Biochemist: The target is the cell shape determination protein CcmA from Bacteria division WOR-3. The site mixes greasy side chains, charged loops and backbone groups that need hydrogen-bond partners. How does a 90-residue minibinder take the place of water on such a surface?

The target sequence is: MAKNRSESKLDTVIGPDTTIKGDIRIAGSLRLDGQVEGKIDAGETFLAGPKSFLKGELHCRDAVIAGRVEADVFAKETVELQTGSQVFGNINCKGLIIQKDSFFEGSCSMSKGQEDVAQSG

The starting binder is: SKEIEKKILKIMQKLIKFHAKYHKFIPKLILAMSSGEIDIEMPKKEDLKNNPKFRKELKELLEETAKIAKEAGNKELYEDMLEKIKKANQ

A model of the two together, with the target as the first chain:
Amino acid sequence: MAKNRSESKLDTVIGPDTTIKGDIRIAGSLRLDGQVEGKIDAGETFLAGPKSFLKGELHCRDAVIAGRVEADVFAKETVELQTGSQVFGNINCKGLIIQKDSFFEGSCSMSKGQEDVAQSG
Amino acid sequence: SKEIEKKILKIMQKLIKFHAKYHKFIPKLILAMSSGEIDIEMPKKEDLKNNPKFRKELKELLEETAKIAKEAGNKELYEDMLEKIKKANQ
Repeated sequence: MAKNRSESKLDTVIGPDTTIKGDIRIAGSLRLDGQVEGKIDAGETFLAGPKSFLKGELHCRDAVIAGRVEADVFAKETVELQTGSQVFGNINCKGLIIQKDSFFEGSCSMSKGQEDVAQSG
Repeated sequence: SKEIEKKILKIMQKLIKFHAKYHKFIPKLILAMSSGEIDIEMPKKEDLKNNPKFRKELKELLEETAKIAKEAGNKELYEDMLEKIKKANQ
């Protein structure tokens, strides 16, 4: 099986002992195992490990969350809430995969597109 | 078809709320608005047996999803929902 062009290439890993306060912009995929307070903008996949913590705002193409997220999540495609995850906030996405024993408190908005400004009725 | 898309969105929102209420019992819920995919992995028989309110609400949502699938002409989803309703009655 051939690797796709971006999935074999994890642009950034934030380790478990790392705390970042601020905004993070990654063109590709980001794996978070530490703590971030601020805005994360990942161009591809955002992966949150089981002991990770994000507080603030998340923008990505896809999200796979196994840790704790207290944020508004704006995913262009899919959000997956893995077993043991805790998510507090609003999730915006096109697809949602919710595993057993994931905890979600908030609202989820699902759409086919992201351009609300052009649509008025 | 925009009427059907609105019905699909509505049932997806109901399924999300349902999962939030019963998150410990539902093994997996897959919802994709772009493809119209709805997949509800059936809970364990013991969870259905031991939680009759959960079982009733699940059955009602499966039946509503089946109705929408039939209206949309989605035979695969319709037959999948019918099979799952049968399992929920066992």

Structural biologist: All the structures and binding effects here are computed, not measured. The binder's first strand and flanking loops pair with the target's backbone between K94 and D101. Its first helix lays I16 against target L96, F104 and C108, while binder E5 forms a salt bridge with target K112. Each round makes a substitution in the best design so far and is judged against that design.

Biochemist: What's the binding verdict on L9Q?

Structural biologist: Favorable: predicted binding is stronger, and L9Q is kept. In the first helix, leucine rests against target M110, whereas glutamine hydrogen-bonds to that residue's backbone. Satisfying a polar backbone group seems worth more here than the greasy contact.

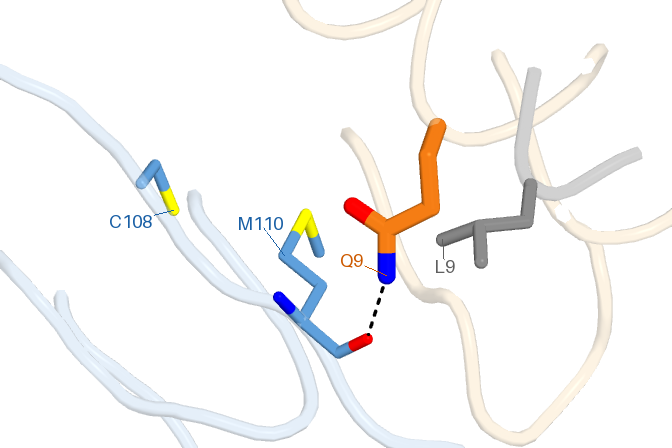
L9Q near target C108 and M110, with the old side chain gray, the new one orange and target residues blue. Throughout, dashed lines are the polar contacts of just the one model drawn; the discussion ignores those that don't recur across predictions.

Biochemist: Is the binder improved by H23A?

Structural biologist: It appears so, by a large predicted margin, and H23A is carried forward. This loop histidine leans on target D101 and hydrogen-bonds to it through both side chain and backbone. Alanine keeps only the backbone bond. Lost contacts don't explain a gain, but perhaps the loop settles more easily without the ring.

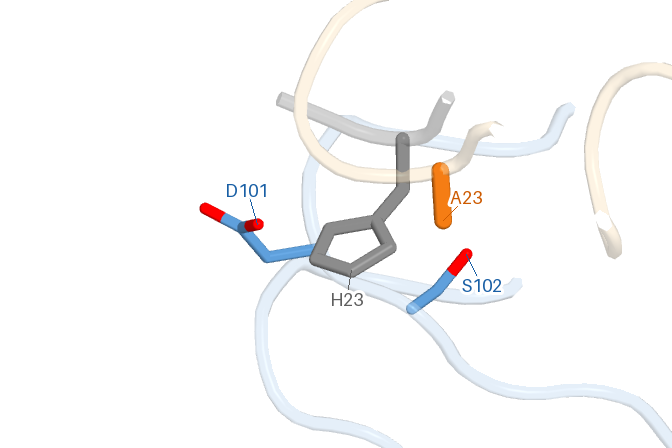
H23A beside target D101 and S102.

Biochemist: Does M33V show enhanced affinity over the best design so far?

Structural biologist: No, predicted affinity is greatly diminished. In the loop after the strand, methionine lies against target M110, S111 and K112. Valine keeps the backbone bond to target K94, but trades contact with K112 for contact with K94. It may be too short to span this patch.

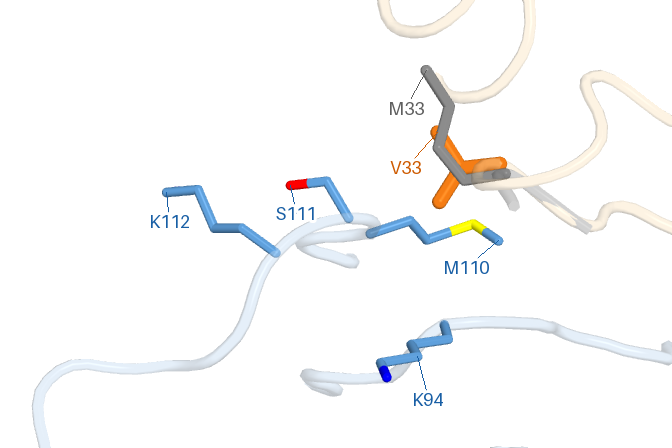
M33V among target K94, M110, S111 and K112.

Biochemist: How would you characterize the effect of L31Y?

Structural biologist: Unfavorable: modelled binding suffers badly. This strand leucine pairs its backbone with target L96 and nestles against target M110. With tyrosine, no reliable bound arrangement emerges, possibly because the ring needs too much room.

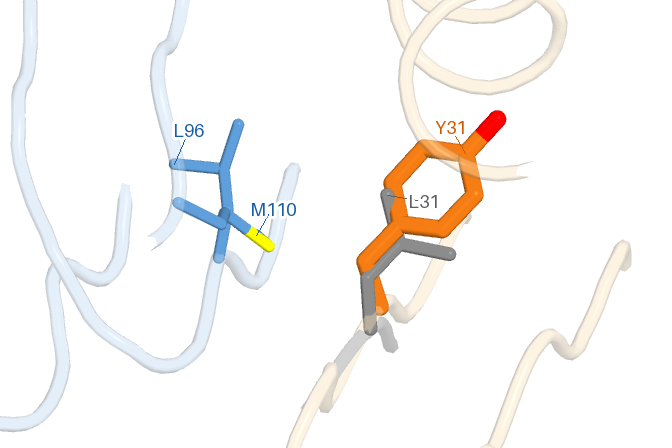
L31Y with target L96 and M110.

Biochemist: Is P27E an upgrade or a downgrade?

Structural biologist: A large predicted downgrade. Proline, just before the binder's strand, makes a backbone hydrogen bond with target K100. The glutamate variant cannot be placed with confidence, so the cause is uncertain. Proline's ring restricts the backbone and may hold the loop ready for pairing.

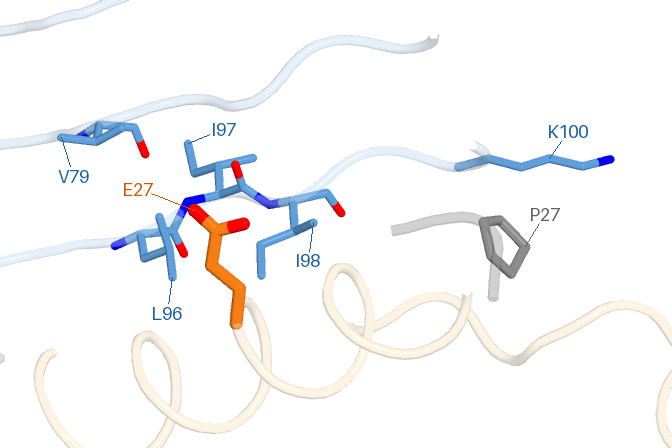
P27E, laid onto the earlier design's pose, near target L96, I97, I98 and K100.

Biochemist: What's the verdict on M33W?

Structural biologist: Unfavorable: much weaker computed binding. Like methionine, tryptophan bonds to the backbone of target K94 and touches target M110, S111 and K112, so the contacts don't explain the loss. Taken with valine, it suggests that this spot prefers a slender, flexible side chain.

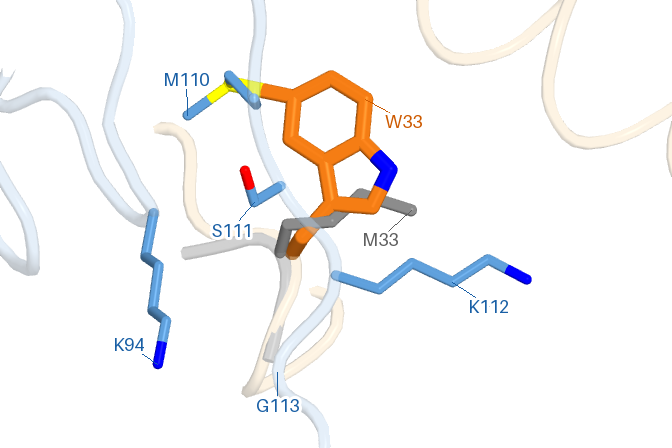
M33W among target K94, M110, S111, K112 and G113.

Biochemist: Does L29P improve the binder?

Structural biologist: It appears not; predicted binding worsens sharply. Leucine in the strand meets target I98 through both a backbone hydrogen bond and side-chain contact. The proline variant has no dependable placement. Proline lacks an amide hydrogen and fits strands poorly, which could disrupt the pairing.

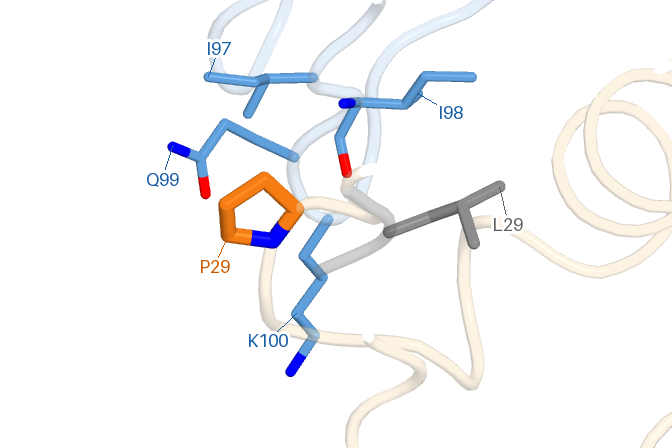
L29P, laid onto the earlier design's pose, beside target I97, I98, Q99 and K100.

Biochemist: Is affinity enhanced by L31W?

Structural biologist: No, it is predicted to fall steeply. Where leucine pairs with target L96 and touches target M110, tryptophan leaves the binder's position unresolved. Tyrosine behaves likewise, so I infer that large aromatic rings fit poorly here.

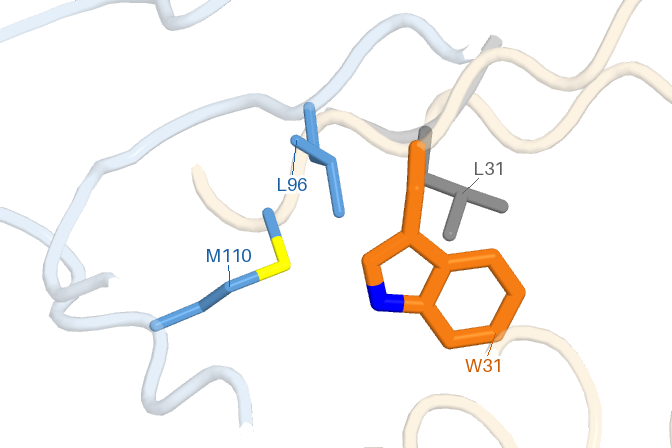
L31W with target L96 and M110.

Biochemist: What effect does K24H have on binding?

Structural biologist: A favorable one: modelled binding improves, and K24H joins the best design so far. The loop lysine only grazes target K100 and D101, while histidine hydrogen-bonds to D101. That bond probably helps, as might having less positive charge near target K100.

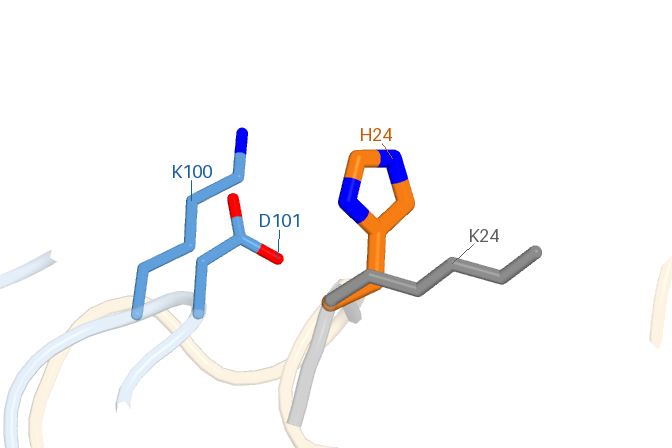
K24H beside target K100 and D101.

Biochemist: Is I30T a step up or down?

Structural biologist: Neither; the prediction is a sideways move, so isoleucine stays. It sits in the strand against target I97, whereas threonine just brushes target L96 and I97. Both are beta-branched and suit strands, which may matter more than that hydrophobic contact.

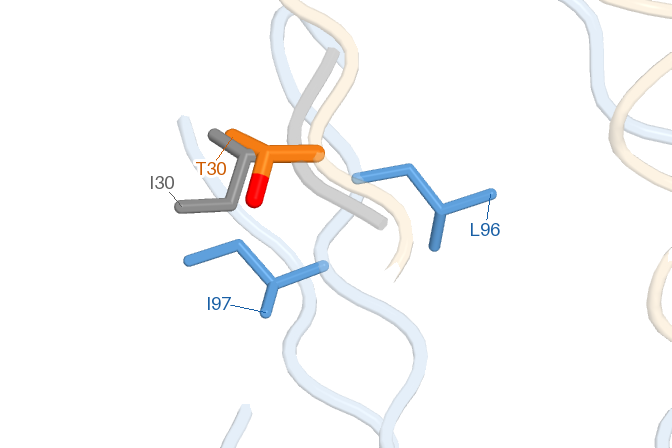
I30T with target L96 and I97.

Biochemist: What's the binding verdict on I26R?

Structural biologist: Unfavorable: far weaker predicted binding. The loop isoleucine scarcely reaches target Q99 and K100. Arginine gains contact with target F103 and a backbone bond to target D101, but binder A23 and H24 lose their bonds to D101, and binder I16 loses contact with target C108. The new contacts seem to come at the expense of a better arrangement.

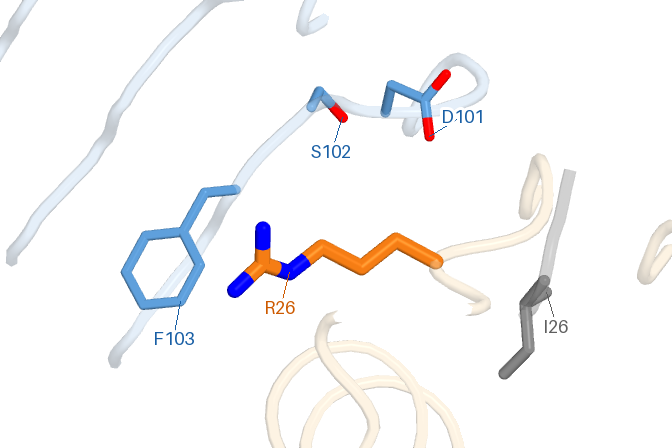
I26R near target D101, S102 and F103, with the old binder laid onto the new pose.

Biochemist: Is the binder improved by L29D?

Structural biologist: Apparently not; computed binding is much worse. Leucine pairs with and covers target I98, while the aspartate variant yields no trustworthy complex. A charge is costly to bury, and aspartate, like proline, is a poor strand former, so this position probably needs a strand-friendly hydrophobic residue.

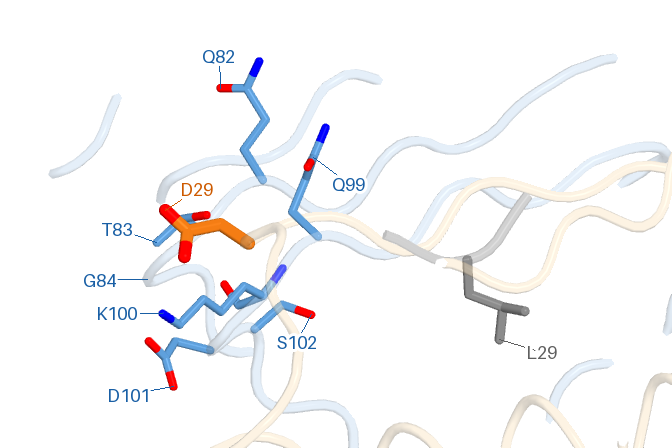
L29D, laid onto the earlier design's pose, with target residues including Q99, K100, D101 and S102.

Biochemist: Does A32V raise affinity over the best design so far?

Structural biologist: No, expected affinity drops a long way. At this strand position, alanine and valine both merely skim target K94, G95 and M110. The contacts leave the loss unexplained.

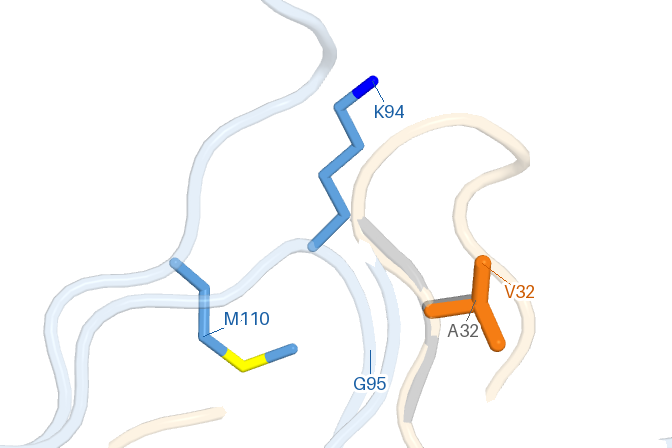
A32V near target K94, G95 and M110.

Biochemist: How would you describe the effect of Q13E?

Structural biologist: Neutral: predicted binding is about the same, and glutamine remains. From the helix, glutamine hydrogen-bonds to the backbone of target C108, whereas glutamate makes only glancing contact. That bond appears to be dispensable.

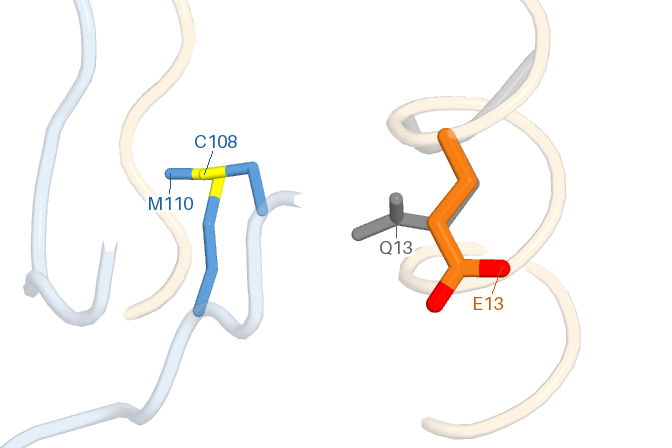
Q13E near target C108 and M110.

Biochemist: Is H19N an upgrade or a downgrade?

Structural biologist: A predicted downgrade. This helix histidine touches target I98 and hydrogen-bonds to the backbone of target Q99. Asparagine keeps the I98 contact but loses the bond, and binder I16 also loses its contact with I98. The smaller amide may be unable to bridge the same distance.

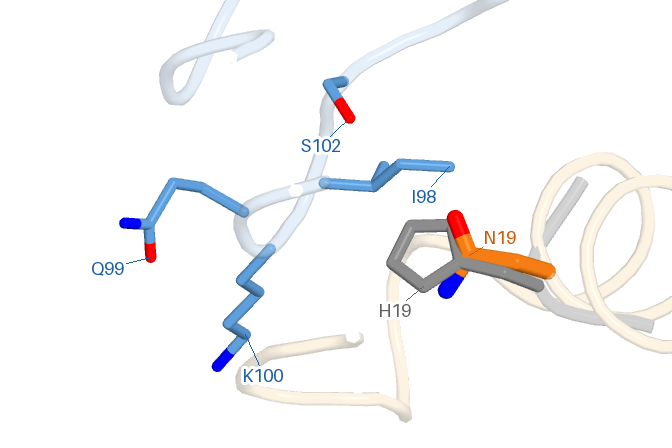
H19N with target I98, Q99, K100 and S102.

Biochemist: What's the verdict on A23G?

Structural biologist: Unfavorable: modelled binding weakens. Both residues make the backbone bond to target D101, so the contacts offer no explanation. Glycine may loosen the loop, with alanine avoiding both that flexibility and histidine's bulk.

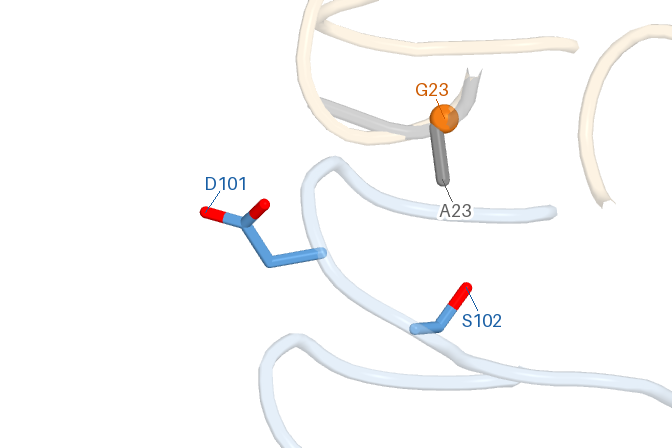
A23G beside target D101 and S102.

Biochemist: Does A32N improve the binder?

Structural biologist: It appears so; predicted binding strengthens, and A32N is kept. Alanine hardly meets the target, but asparagine settles against target G95, and binder S34 gains contact with target K94. Given valine's result, shape may matter: asparagine branches farther from the backbone and may better use the space over a glycine.

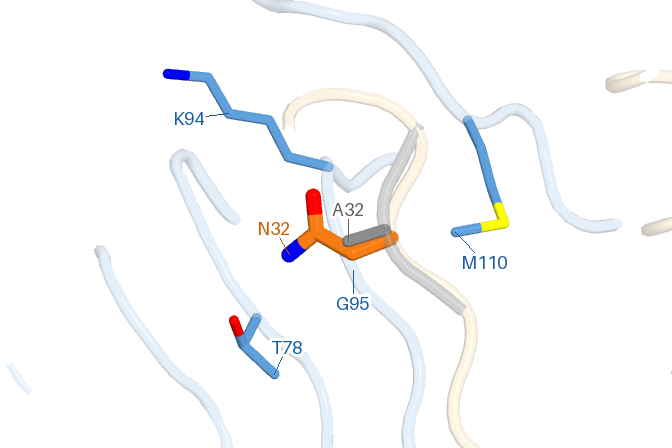
A32N among target T78, K94, G95 and M110.

Biochemist: Does Q13Y show enhanced affinity?

Structural biologist: No, computed affinity is diminished. Glutamine's bond to the backbone of target C108 disappears, and tyrosine finds no lasting contact. Glutamate gives up that bond without penalty, so the ring's bulk is a likelier cause, though the contacts don't establish it.

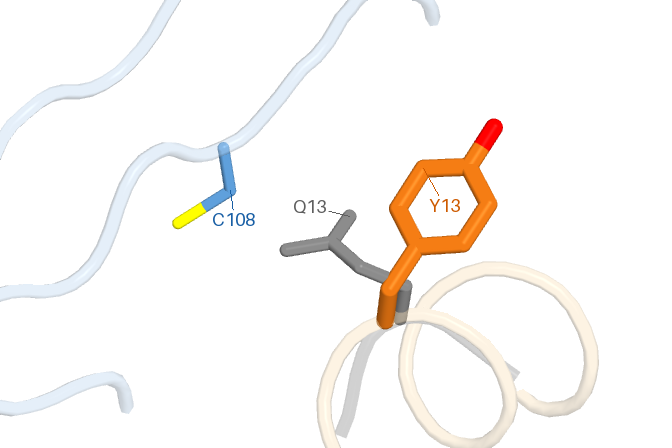
Q13Y near target C108.

Biochemist: What does F18L do to binding?

Structural biologist: Predicted binding is essentially unaltered, so phenylalanine stays. Neither side chain at this helix position consistently reaches the target, which fits the neutral result.

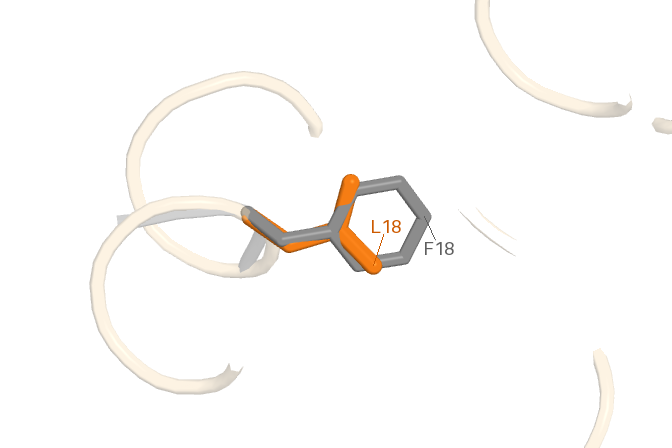
F18L, with no target residue close enough to be drawn.

Biochemist: Which design is best overall?

Structural biologist: L9Q/H23A/K24H/A32N, which is predicted to bind far better than the start and has a confidently modelled interface.

Its sequence is: SKEIEKKIQKIMQKLIKFHAKYAHFIPKLILNMSSGEIDIEMPKKEDLKNNPKFRKELKELLEETAKIAKEAGNKELYEDMLEKIKKANQ

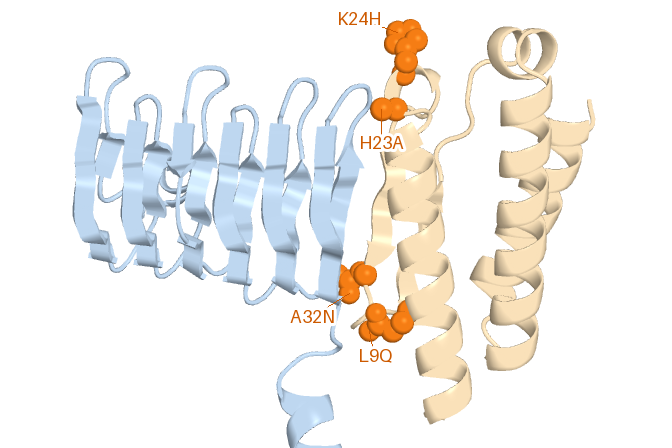
The whole final complex, with the target pale blue, the binder pale orange and the L9Q/H23A/K24H/A32N side chains as orange spheres.

Biochemist: So what does this target want from a binder?

Structural biologist: The predictions favor backbone pairing, with binder P27, L29, L31 and M33 bonded to target K100, I98, L96 and K94 respectively. On the binder, they favor proline at 27, leucines at 29 and 31, asparagine at 32 and flexible methionine at 33. Alongside, the helix supplies hydrophobic I16 against target L96, I98, F104 and C108, while binder Q9 and H19 offer polar side chains that reach the target's backbone. At target D101, the preferred binder residues are a small alanine at 23 and a hydrogen-bonding histidine at 24.

The binder tolerates I30T, Q13E and F18L without predicted gain. The predictions argue most strongly against proline or aspartate at 29, large aromatics at 31, valine at 32, valine or tryptophan at 33, arginine at 26 and glutamate at 27. Less severely, they also disfavor tyrosine at 13, asparagine at 19 and glycine at 23.